# Fitting a minibinder to a UbiC transcription regulator-associated domain

The site on this target, a UbiC transcription regulator-associated domain-containing protein from Heyndrickxia, mixes greasy side chains with charged ones across strands and loops. Covering it displaces water, which pays off over hydrocarbon but is costly wherever a polar group is left without a partner. A 63-residue minibinder has to balance the two.

Target sequence: MGEEAYIVRQIGEFSFIADLDFAKEHSVKYEILRKNVQECNRYISKILEIPLASKIFYLERVRYVEEQPRAIEKIYIDYKKVPGIEEMDFNHEPLFLILKREFGLEILQTDEEILIVNANEKEKQLLNLPDDAEVLMLKETILIQNHEPLQYTEIISDPDFYRFKSEMNLR

Starting binder: MKLLSDETYPLKHGTARVRVEEDDDGVRHYKVRRRLSEPGIPDLGGVEIVVDPERVRITEVFR

Predicted complex (target, then binder):
Amino acid sequence: MGEEAYIVRQIGEFSFIADLDFAKEHSVKYEILRKNVQECNRYISKILEIPLASKIFYLERVRYVEEQPRAIEKIYIDYKKVPGIEEMDFNHEPLFLILKREFGLEILQTDEEILIVNANEKEKQLLNLPDDAEVLMLKETILIQNHEPLQYTEIISDPDFYRFKSEMNLR
Amino acid sequence: MKLLSDETYPLKHGTARVRVEEDDDGVRHYKVRRRLSEPGIPDLGGVEIVVDPERVRITEVFR
């Protein structure tokens, strides 16, 4: 068994969890682009199964690994489940730990969708990518107790830095 | 969407379902659902999702 299929962010299959283990092994920091409570649109309403225009906590940030911009993260959380979360410090604690400790929320299921697409202009600018760049797109929905959706996350990353590896452990 | 593969794998504390679908533009979507046996925070050091061994690249999506 010499070859292993990984996403490099596979230390934790969730965007929150990957931040914790990844930070232990590498210099990771964030540039916060937006952090606010806002009303959800139709797309987010369907994913989180909440009424249109319901309050969500939105966090948009660029992840720097070893001083290079490597990913753009967009995080949408049903605000009714996390009142006051916008006042917390996301740079020094993993988000999943905050969710568990402050709100008693525990993960039951994750749904992830992974694809490679052409980068748009904003992504190329934020990640210092060439005009013809391709990016890894990860879309993730996190469900908690009773299969209730809690969080939707989109991560855009450089596929040459992050690899999606699949290991078929012949289990 | 065209379904290319749909397999479910046991994990230590749950299951992982991996679906591979292809959209109208020929882009492959790797959809992974991981469900825990009970609510919690996944073991960060012991969790491994087994996914299709094909590497995901745009050049691999077009035939």

All structures and outcomes here come from a structure prediction model, and no binding has been measured. Each design makes its substitutions in the best binder so far and is compared with it.

## Design 1

The starting binder has no reliable placement on the target, so Asp52, in its fourth strand, has no assignable contacts. Is the Asp52Thr variant a stronger binder?

Yes, it is predicted to be stronger, and Thr52 stays. The binder now takes up a pose in which Thr52 grazes the target's Ile116, Pro159 and Arg163. A partly nonpolar, strand-favoring threonine probably suits this spot better than a carboxylate.

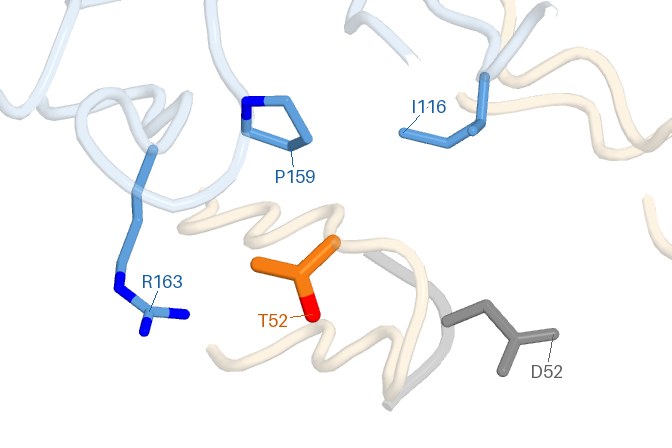
Asp52Thr by target Ile116, Pro159 and Arg163, with the old binder laid onto the new pose (old side chain gray, new orange, target blue). Each close-up shows one of several predicted models, with close polar atoms joined by dashes; some don't hold up in repeat predictions, and the text doesn't count them.

## Design 2

In the binder's third strand, Arg34 hydrogen-bonds to the backbone of target Ile11, rests on Gly12 and pairs backbones with Thr110. Binder Arg35 hydrogen-bonds to target Gln109 and His147. How do Arg34Ile and Arg35Gln alter the interaction?

The predicted interaction is enhanced, and both are kept. Ile34 packs on target Ile11 and retains the Thr110 pairing, while Gln35 lies against Gln109 and bonds to His147. The pose shifts, costing binder Val50 its backbone bond to target Phe164. Matching hydrocarbon with hydrocarbon may help, but neither substitution can be credited alone.

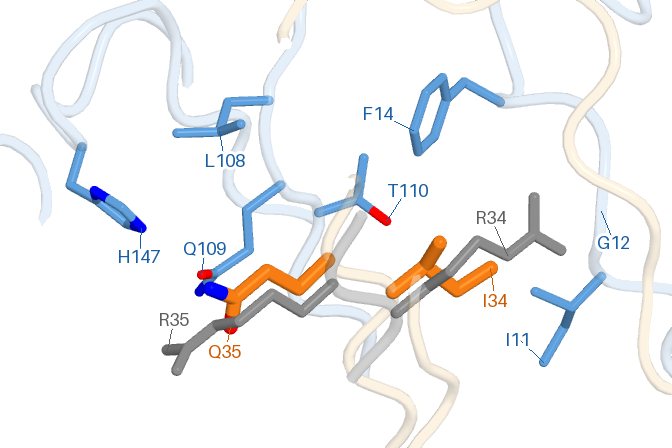
Arg34Ile and Arg35Gln with target Ile11, Gln109, Thr110 and His147.

## Design 3

The binder's Pro10, in its first strand, and loop residues His13 and Pro42 make no lasting target contact. Leu44, also in a loop, brushes target Asn169. Would you expect Pro10Glu, His13Asn, Pro42Glu and Leu44Asp to loosen the binder's hold?

No, the modelled hold tightens, and all four carry forward. Glu10 and Asn13 make no steady contact either. Glu42 lightly meets target Met168 and Arg171, Asp44 grazes Met168, and binder Asp43 now packs on that methionine. The loop may sit better, though the individual contributions are unknown.

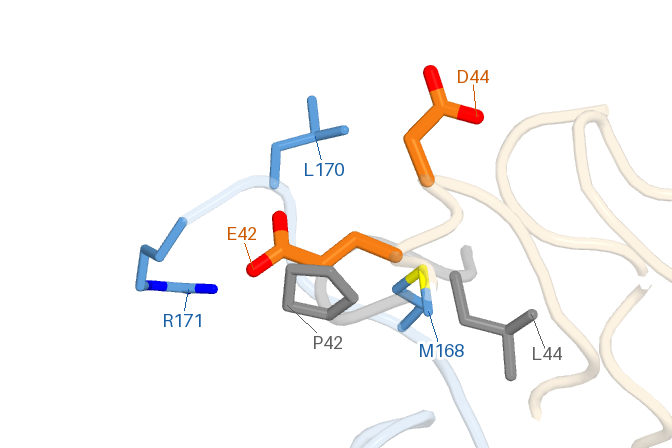
Leu44Asp and Pro42Glu near target Met168, Leu170 and Arg171, with the old binder laid onto the new pose.

## Design 4

In the binder's third strand, Arg33 packs on target Gln109 and forms a salt bridge with Asp111, while Gln35 only skims Leu108, Gln109 and His147. How does a variant with Arg33Asn and Gln35Ser stack up against the best design so far?

It falls far behind in predicted binding and is dropped. No dependable pose remains. Asparagine cannot supply arginine's charge, so losing the salt bridge is a plausible cause, although Ser35 may contribute.

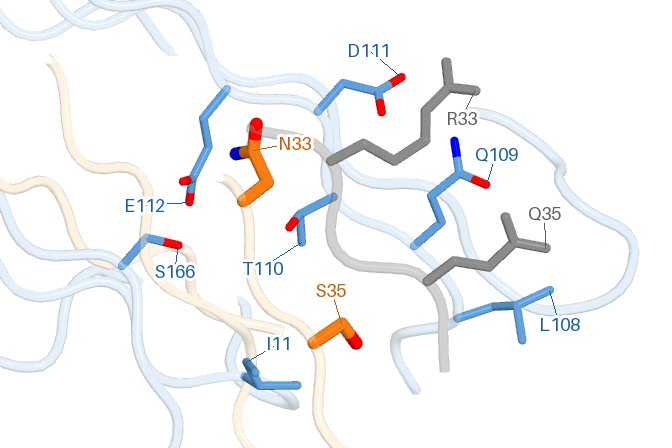
Arg33Asn and Gln35Ser near target Gln109 and Asp111, with the variant laid onto the earlier pose.

## Design 5

Binder Gln35 lightly touches target Leu108, Gln109 and His147, and the binder's loop residue Gly45 shares a backbone hydrogen bond with target Met168. Do Gln35Arg and Gly45Ala do anything to binding?

Yes, they weaken predicted binding sharply and are discarded. The model cannot place this variant with confidence. Arg35 is compatible with a pose in design 1, so suspicion leans toward Ala45, whose methyl may restrict the loop's backbone.

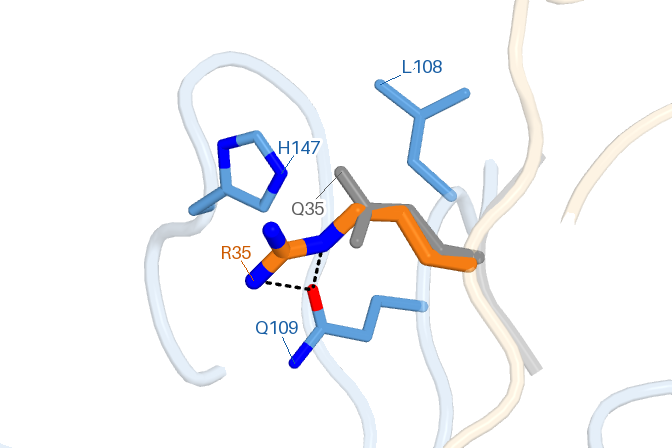
Gln35Arg with target Leu108, Gln109 and His147.

## Design 6

Along the binder's third strand, Lys31 lies against target Glu113, and Ile34 packs on target Ile11 while pairing backbones with Thr110. Does a variant with Lys31Thr and Ile34Met outperform the best design so far?

No, it is predicted to underperform badly and is set aside. It has no trustworthy pose. Threonine removes a positive charge beside an acid, and methionine is floppier than isoleucine, so either could be responsible.

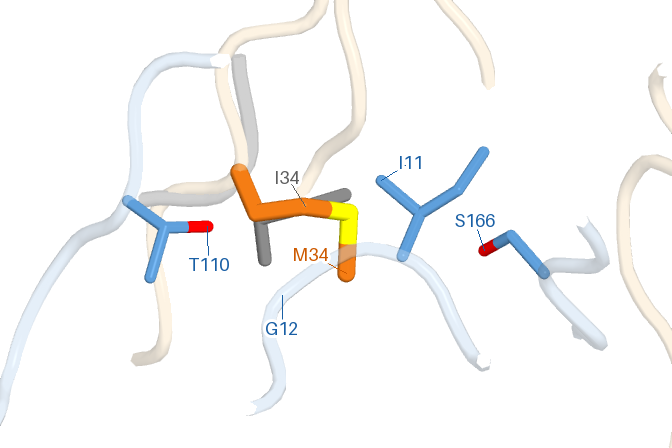
Ile34Met with target Ile11, Gly12, Thr110 and Ser166.

## Design 7

Binder Ile34 contacts target Ile11 and Thr110. In the binder's loop, Asp43 packs on target Met168 and Gly45 bonds to its backbone, while Val47, in the fourth strand, pairs with target Ser166. Do Ile34Asn, Asp43Phe, Gly45Met and Val47Thr make a stronger binder?

No, the computed binding is much weaker, and none is kept. The pose moves. Asn34 hydrogen-bonds to target Thr110, Phe43 settles on Gly12, Glu13, Phe14 and Ile17, and Met45 grazes Ile11. Thr47 pairs with target Ile11, on which binder Val32 and Ile49 also pack. These gains apparently cannot replace the backbone bonds to Ser166 and Met168.

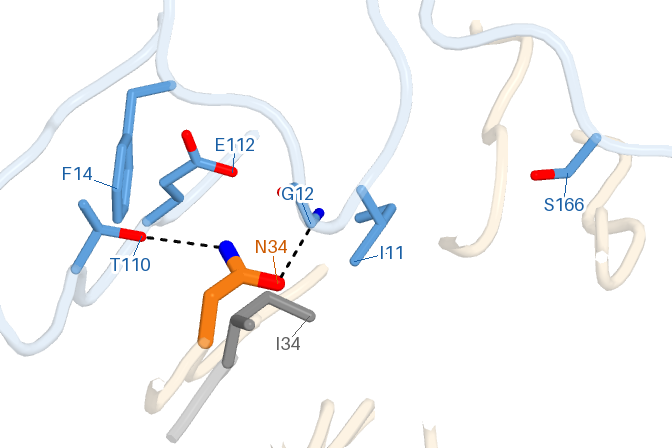
Ile34Asn with target Ile11, Thr110 and Ser166.

## Design 8

Tyr30, in the binder's third strand, both packs on target Ile114 and pairs with its backbone. Binder Gln35 brushes target Leu108, Gln109 and His147. How do Tyr30Lys and Gln35Leu alter the interaction?

The modelled interaction is greatly diminished, with no credible pose, and both are dropped. A charged lysine is probably a poor substitute for a ring against isoleucine, but the effect of Leu35 cannot be separated out.

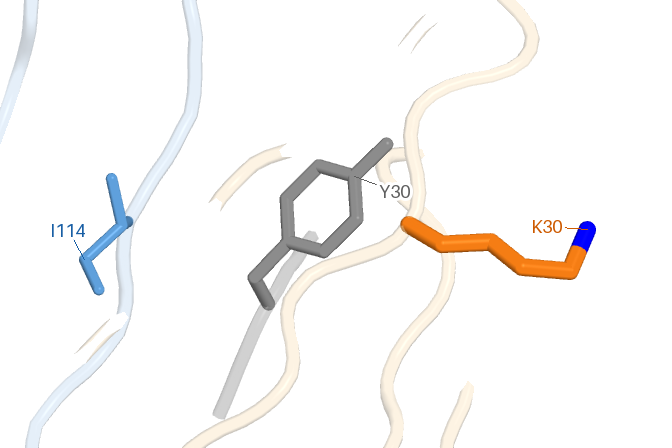
Tyr30Lys beside target Ile114, with the variant laid onto the earlier pose.

## Design 9

In the binder's third strand, Val27 packs on target Leu115, and Arg33 meets Gln109 and ion-pairs with Asp111. Would you expect Val27Ala and Arg33Thr to loosen the hold?

Yes, the predicted hold loosens, and neither is retained. Ala27 loses steady contact. Thr33 still touches Gln109 but offers Asp111 only a neutral hydrogen bond. Binder Gln35 and Val61 gain packing on target Gln109 and Glu167, respectively, which seems too little to compensate.

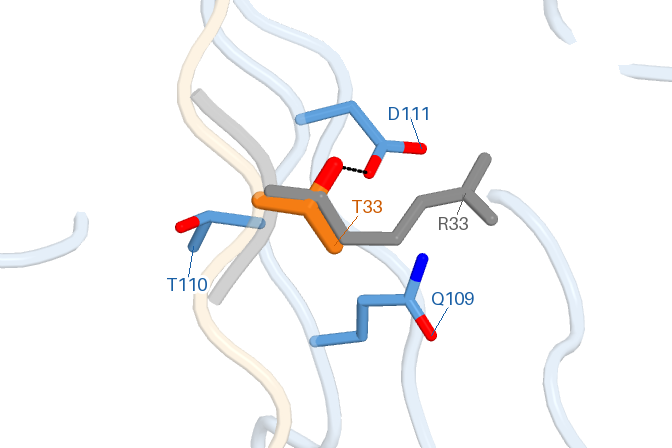
Arg33Thr with target Gln109, Thr110 and Asp111.

## Design 10

The binder's loop residue Pro39 rests on target Leu108 and Gln145. How does the Pro39Ala variant stack up against the best design so far?

It is predicted to trail by a wide margin, so proline stays. The pose shifts and Ala39 packs on target Glu106. Binder Gly40 loses its backbone bond to target Ile107, and binder Asp43 and Gly45 lose their packing and backbone bond with Met168. Proline's rigid ring probably shapes the whole loop.

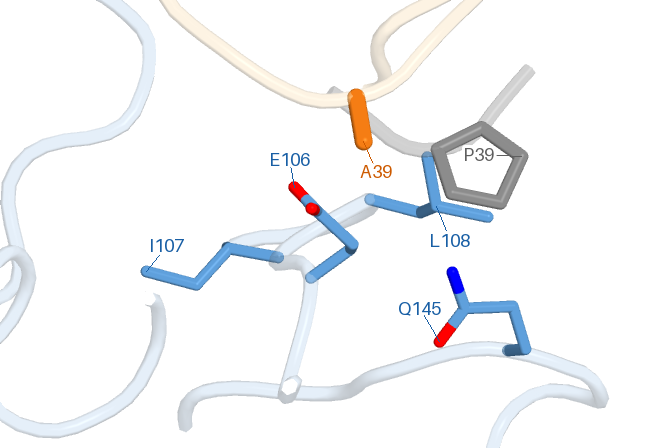
Pro39Ala with target Glu106, Ile107, Leu108 and Gln145.

## Design 11

Binder Gly45 contacts the target through a backbone hydrogen bond to Met168. Does Gly45Val do anything to binding?

Yes, it severely weakens predicted binding and is rejected. The binder no longer finds a convincing pose. This substitution isolates position 45, suggesting that the loop needs glycine's backbone freedom or small size, which also fits designs 5 and 7.

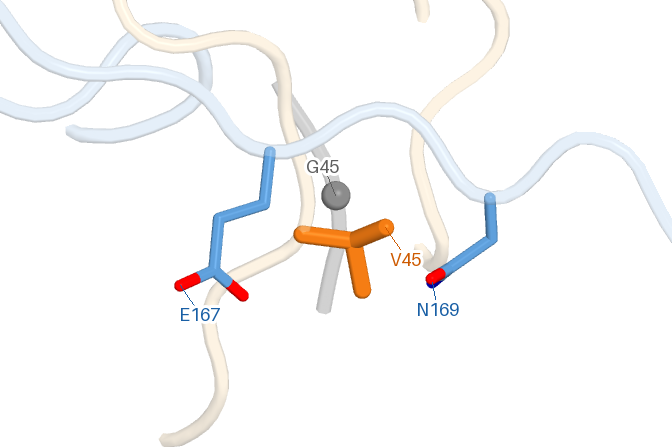
Gly45Val near target Glu167 and Asn169.

## Design 12

Neither Leu11, in the binder's first strand, nor Val61, in its fifth, touches the target consistently. Does a variant with Leu11Tyr and Val61Ile outperform the best design so far?

Yes, it outperforms in the prediction, and both are adopted. Tyr11 reaches target Met168, and Ile61 packs on target Lys165 and Glu167. The larger side chains probably extend the interface: aromatic rings pack well on methionine, and even charged residues have nonpolar stems. Either or both could explain the gain.

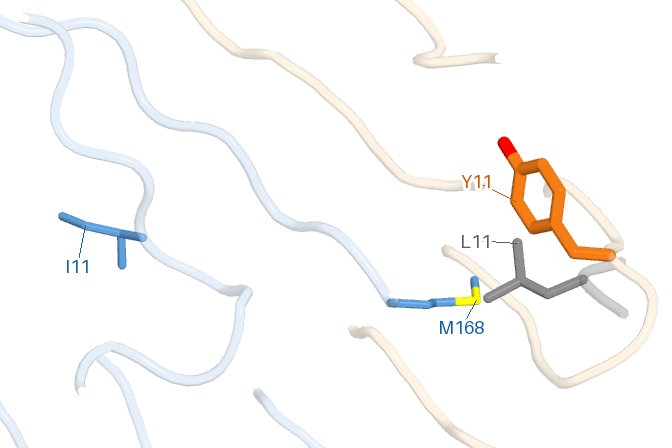
Binder Leu11Tyr with the target's Ile11 and Met168.

## Design 13

The binder's loop residue Pro39 now packs on target Glu106, Leu108 and Gln145. Is the Pro39Ile variant a stronger binder?

No, it is predicted to be far weaker and is discarded. Ile39 makes no stable contact, binder Gly40 again loses its backbone bond to target Ile107, and binder Glu42 leaves target Leu170. With both a small and a large hydrocarbon faring poorly, proline's backbone constraint looks more important than its greasiness.

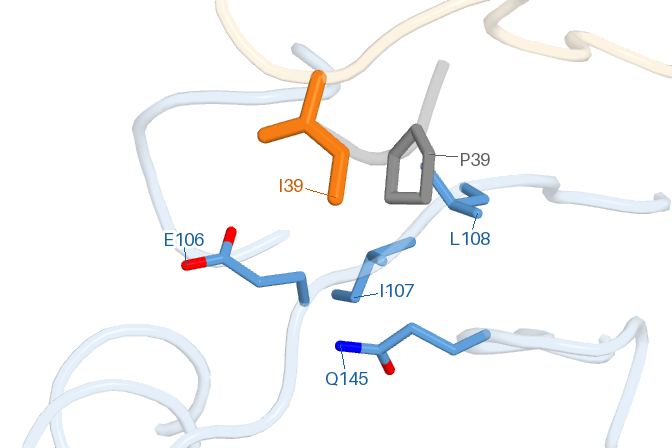
Pro39Ile with target Glu106, Ile107, Leu108 and Gln145.

## Design 14

In the binder's loop, Glu42 lies on target Leu170 and Gly45 pairs with the Met168 backbone. How do Glu42Asp and Gly45Glu alter the interaction?

The computed interaction is much diminished, and the pair is dropped. Both contacts survive, and the visible loss is binder Asp43's packing on Met168, which hardly explains so large a decline. A side chain at position 45 may strain the loop even with its bond intact, though Asp42 could share responsibility.

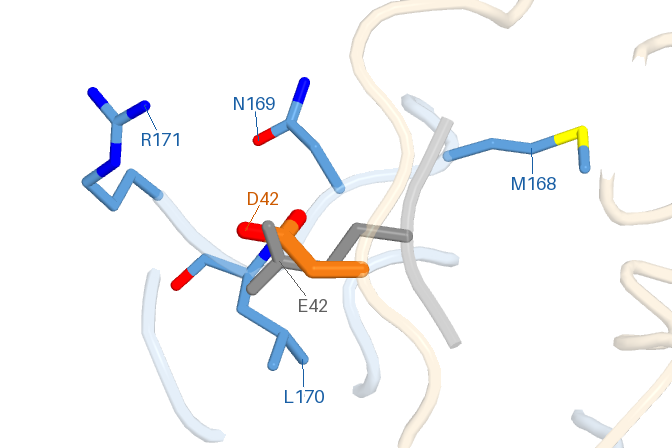
Glu42Asp near target Met168, Asn169, Leu170 and Arg171.

## Design 15

Leu36, in the binder's third strand, packs on target Phe14, Leu108 and Met168 and pairs backbones with Leu108. Binder Glu42 rests on target Leu170. Would you expect Leu36Asn and Glu42Arg to loosen the hold?

Yes, the predicted hold loosens drastically, and neither is kept. No reliable pose emerges. Asparagine would put a polar amide in a greasy cluster, and arginine could repel the target's nearby Arg171. Either may do the damage.

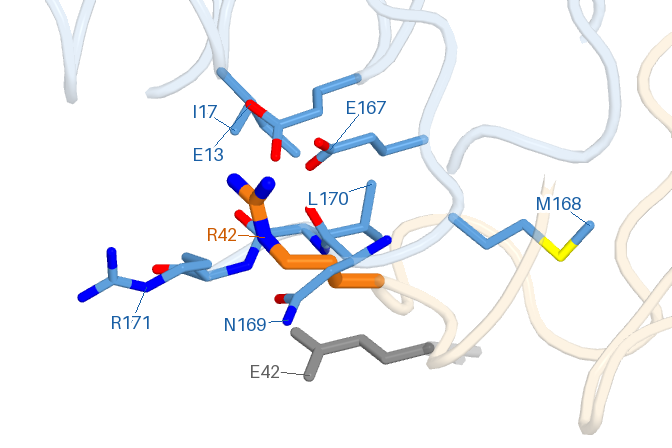
Glu42Arg near target Leu170 and Arg171, with the variant laid onto the earlier pose.

## Design 16

Of two binder loop residues, Ile41 just brushes target Met168, and the terminal Arg63 has no persistent target contact. How does a variant with Ile41Ala and Arg63Pro stack up against the best design so far?

It comes out ahead in predicted binding, and both carry forward. Ala41 still grazes Met168, and Pro63 makes no steady contact. The only addition brings binder Arg55 close to target Arg163, a meeting of like charges, so the contacts do not explain the improvement.

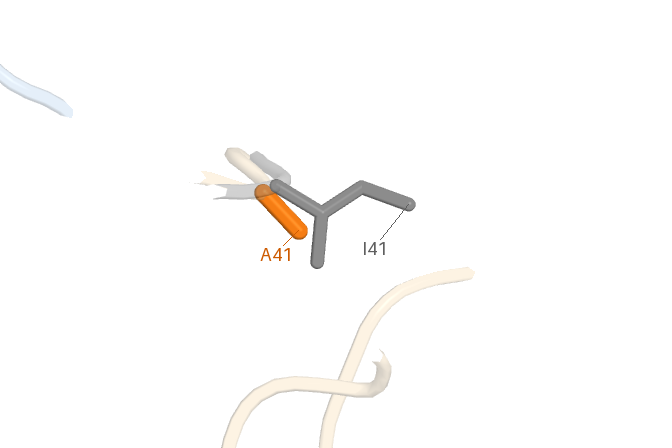
Ile41Ala, with no target residue close enough to be drawn.

## Design 17

Tyr30, in the binder's third strand, packs on and pairs with target Ile114. Thr52, in its fourth, packs on target Pro159. Do Tyr30Phe and Thr52Lys do anything to binding?

Yes, they weaken modelled binding greatly and are dropped. The pose shifts. Phe30 keeps the backbone bond but loses the packing, and Lys52 merely skims target Glu3, Glu4 and Glu167. Binder Ile34 loses its packing on target Ser166 and Met168, and binder Leu36 leaves Met168. Position 52 may disfavor charge, as design 1 suggests, but the missing tyrosine hydroxyl could also matter.

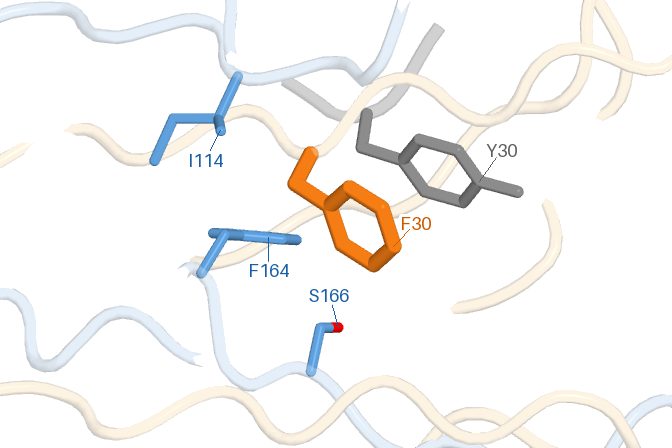
Tyr30Phe with target Ile114, Phe164 and Ser166.

## What this target wants

Design 16 is the best overall, with a confidently modelled interface and far better predicted binding than the start. It combines the substitutions from designs 1, 2, 3, 12 and 16.

Final binder: MKLLSDETYEYKNGTARVRVEEDDDGVRHYKVRIQLSEPGAEDDGGVEIVVTPERVRITEIFP

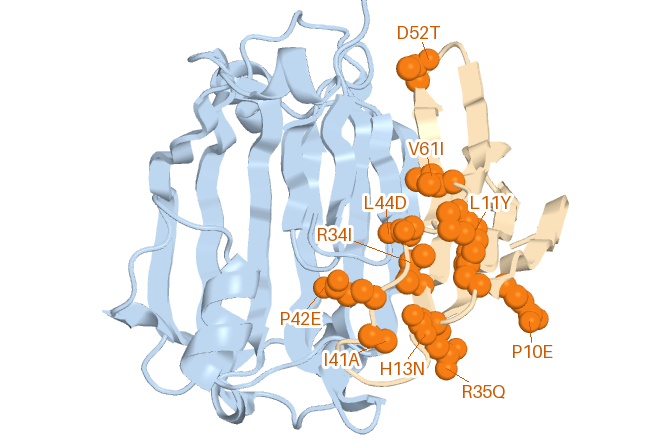
The final complex, with the target pale blue, the binder pale orange and side chains that differ from the start as orange spheres.

The predictions favor a binder that pairs backbones with two target strands. Binder Tyr30, Val32, Ile34 and Leu36 bond to target Ile114, Glu112, Thr110 and Leu108, respectively, while binder Val47 and Ile49 bond to Ser166 and Phe164. The loop between them fastens to target Ile107 through Gly40 and to Met168 through Asp43 and Gly45.

Side chains are favored where they match the surface beneath. Binder Tyr11, Ile34 and Leu36 gather on target Met168, binder Tyr30, Ile49 and Val51 cover Ile114, and Val27 covers Leu115. Compact, neutral Thr52 sits on target Pro159. Among the charges, binder Arg33 complements target Asp111, Lys31 lies by Glu113, Glu48 pairs with Arg163, and Arg55 with Glu4.

Single substitutions give the clearest guidance: keep Pro39 and Gly45, and prefer threonine to aspartate at binder position 52. Less certainly, because those substitutions come in groups, the predictions disfavor removing the charge at 33, putting polar side chains at 30, 34 or 36, and gaining new contacts at the expense of the backbone pairing.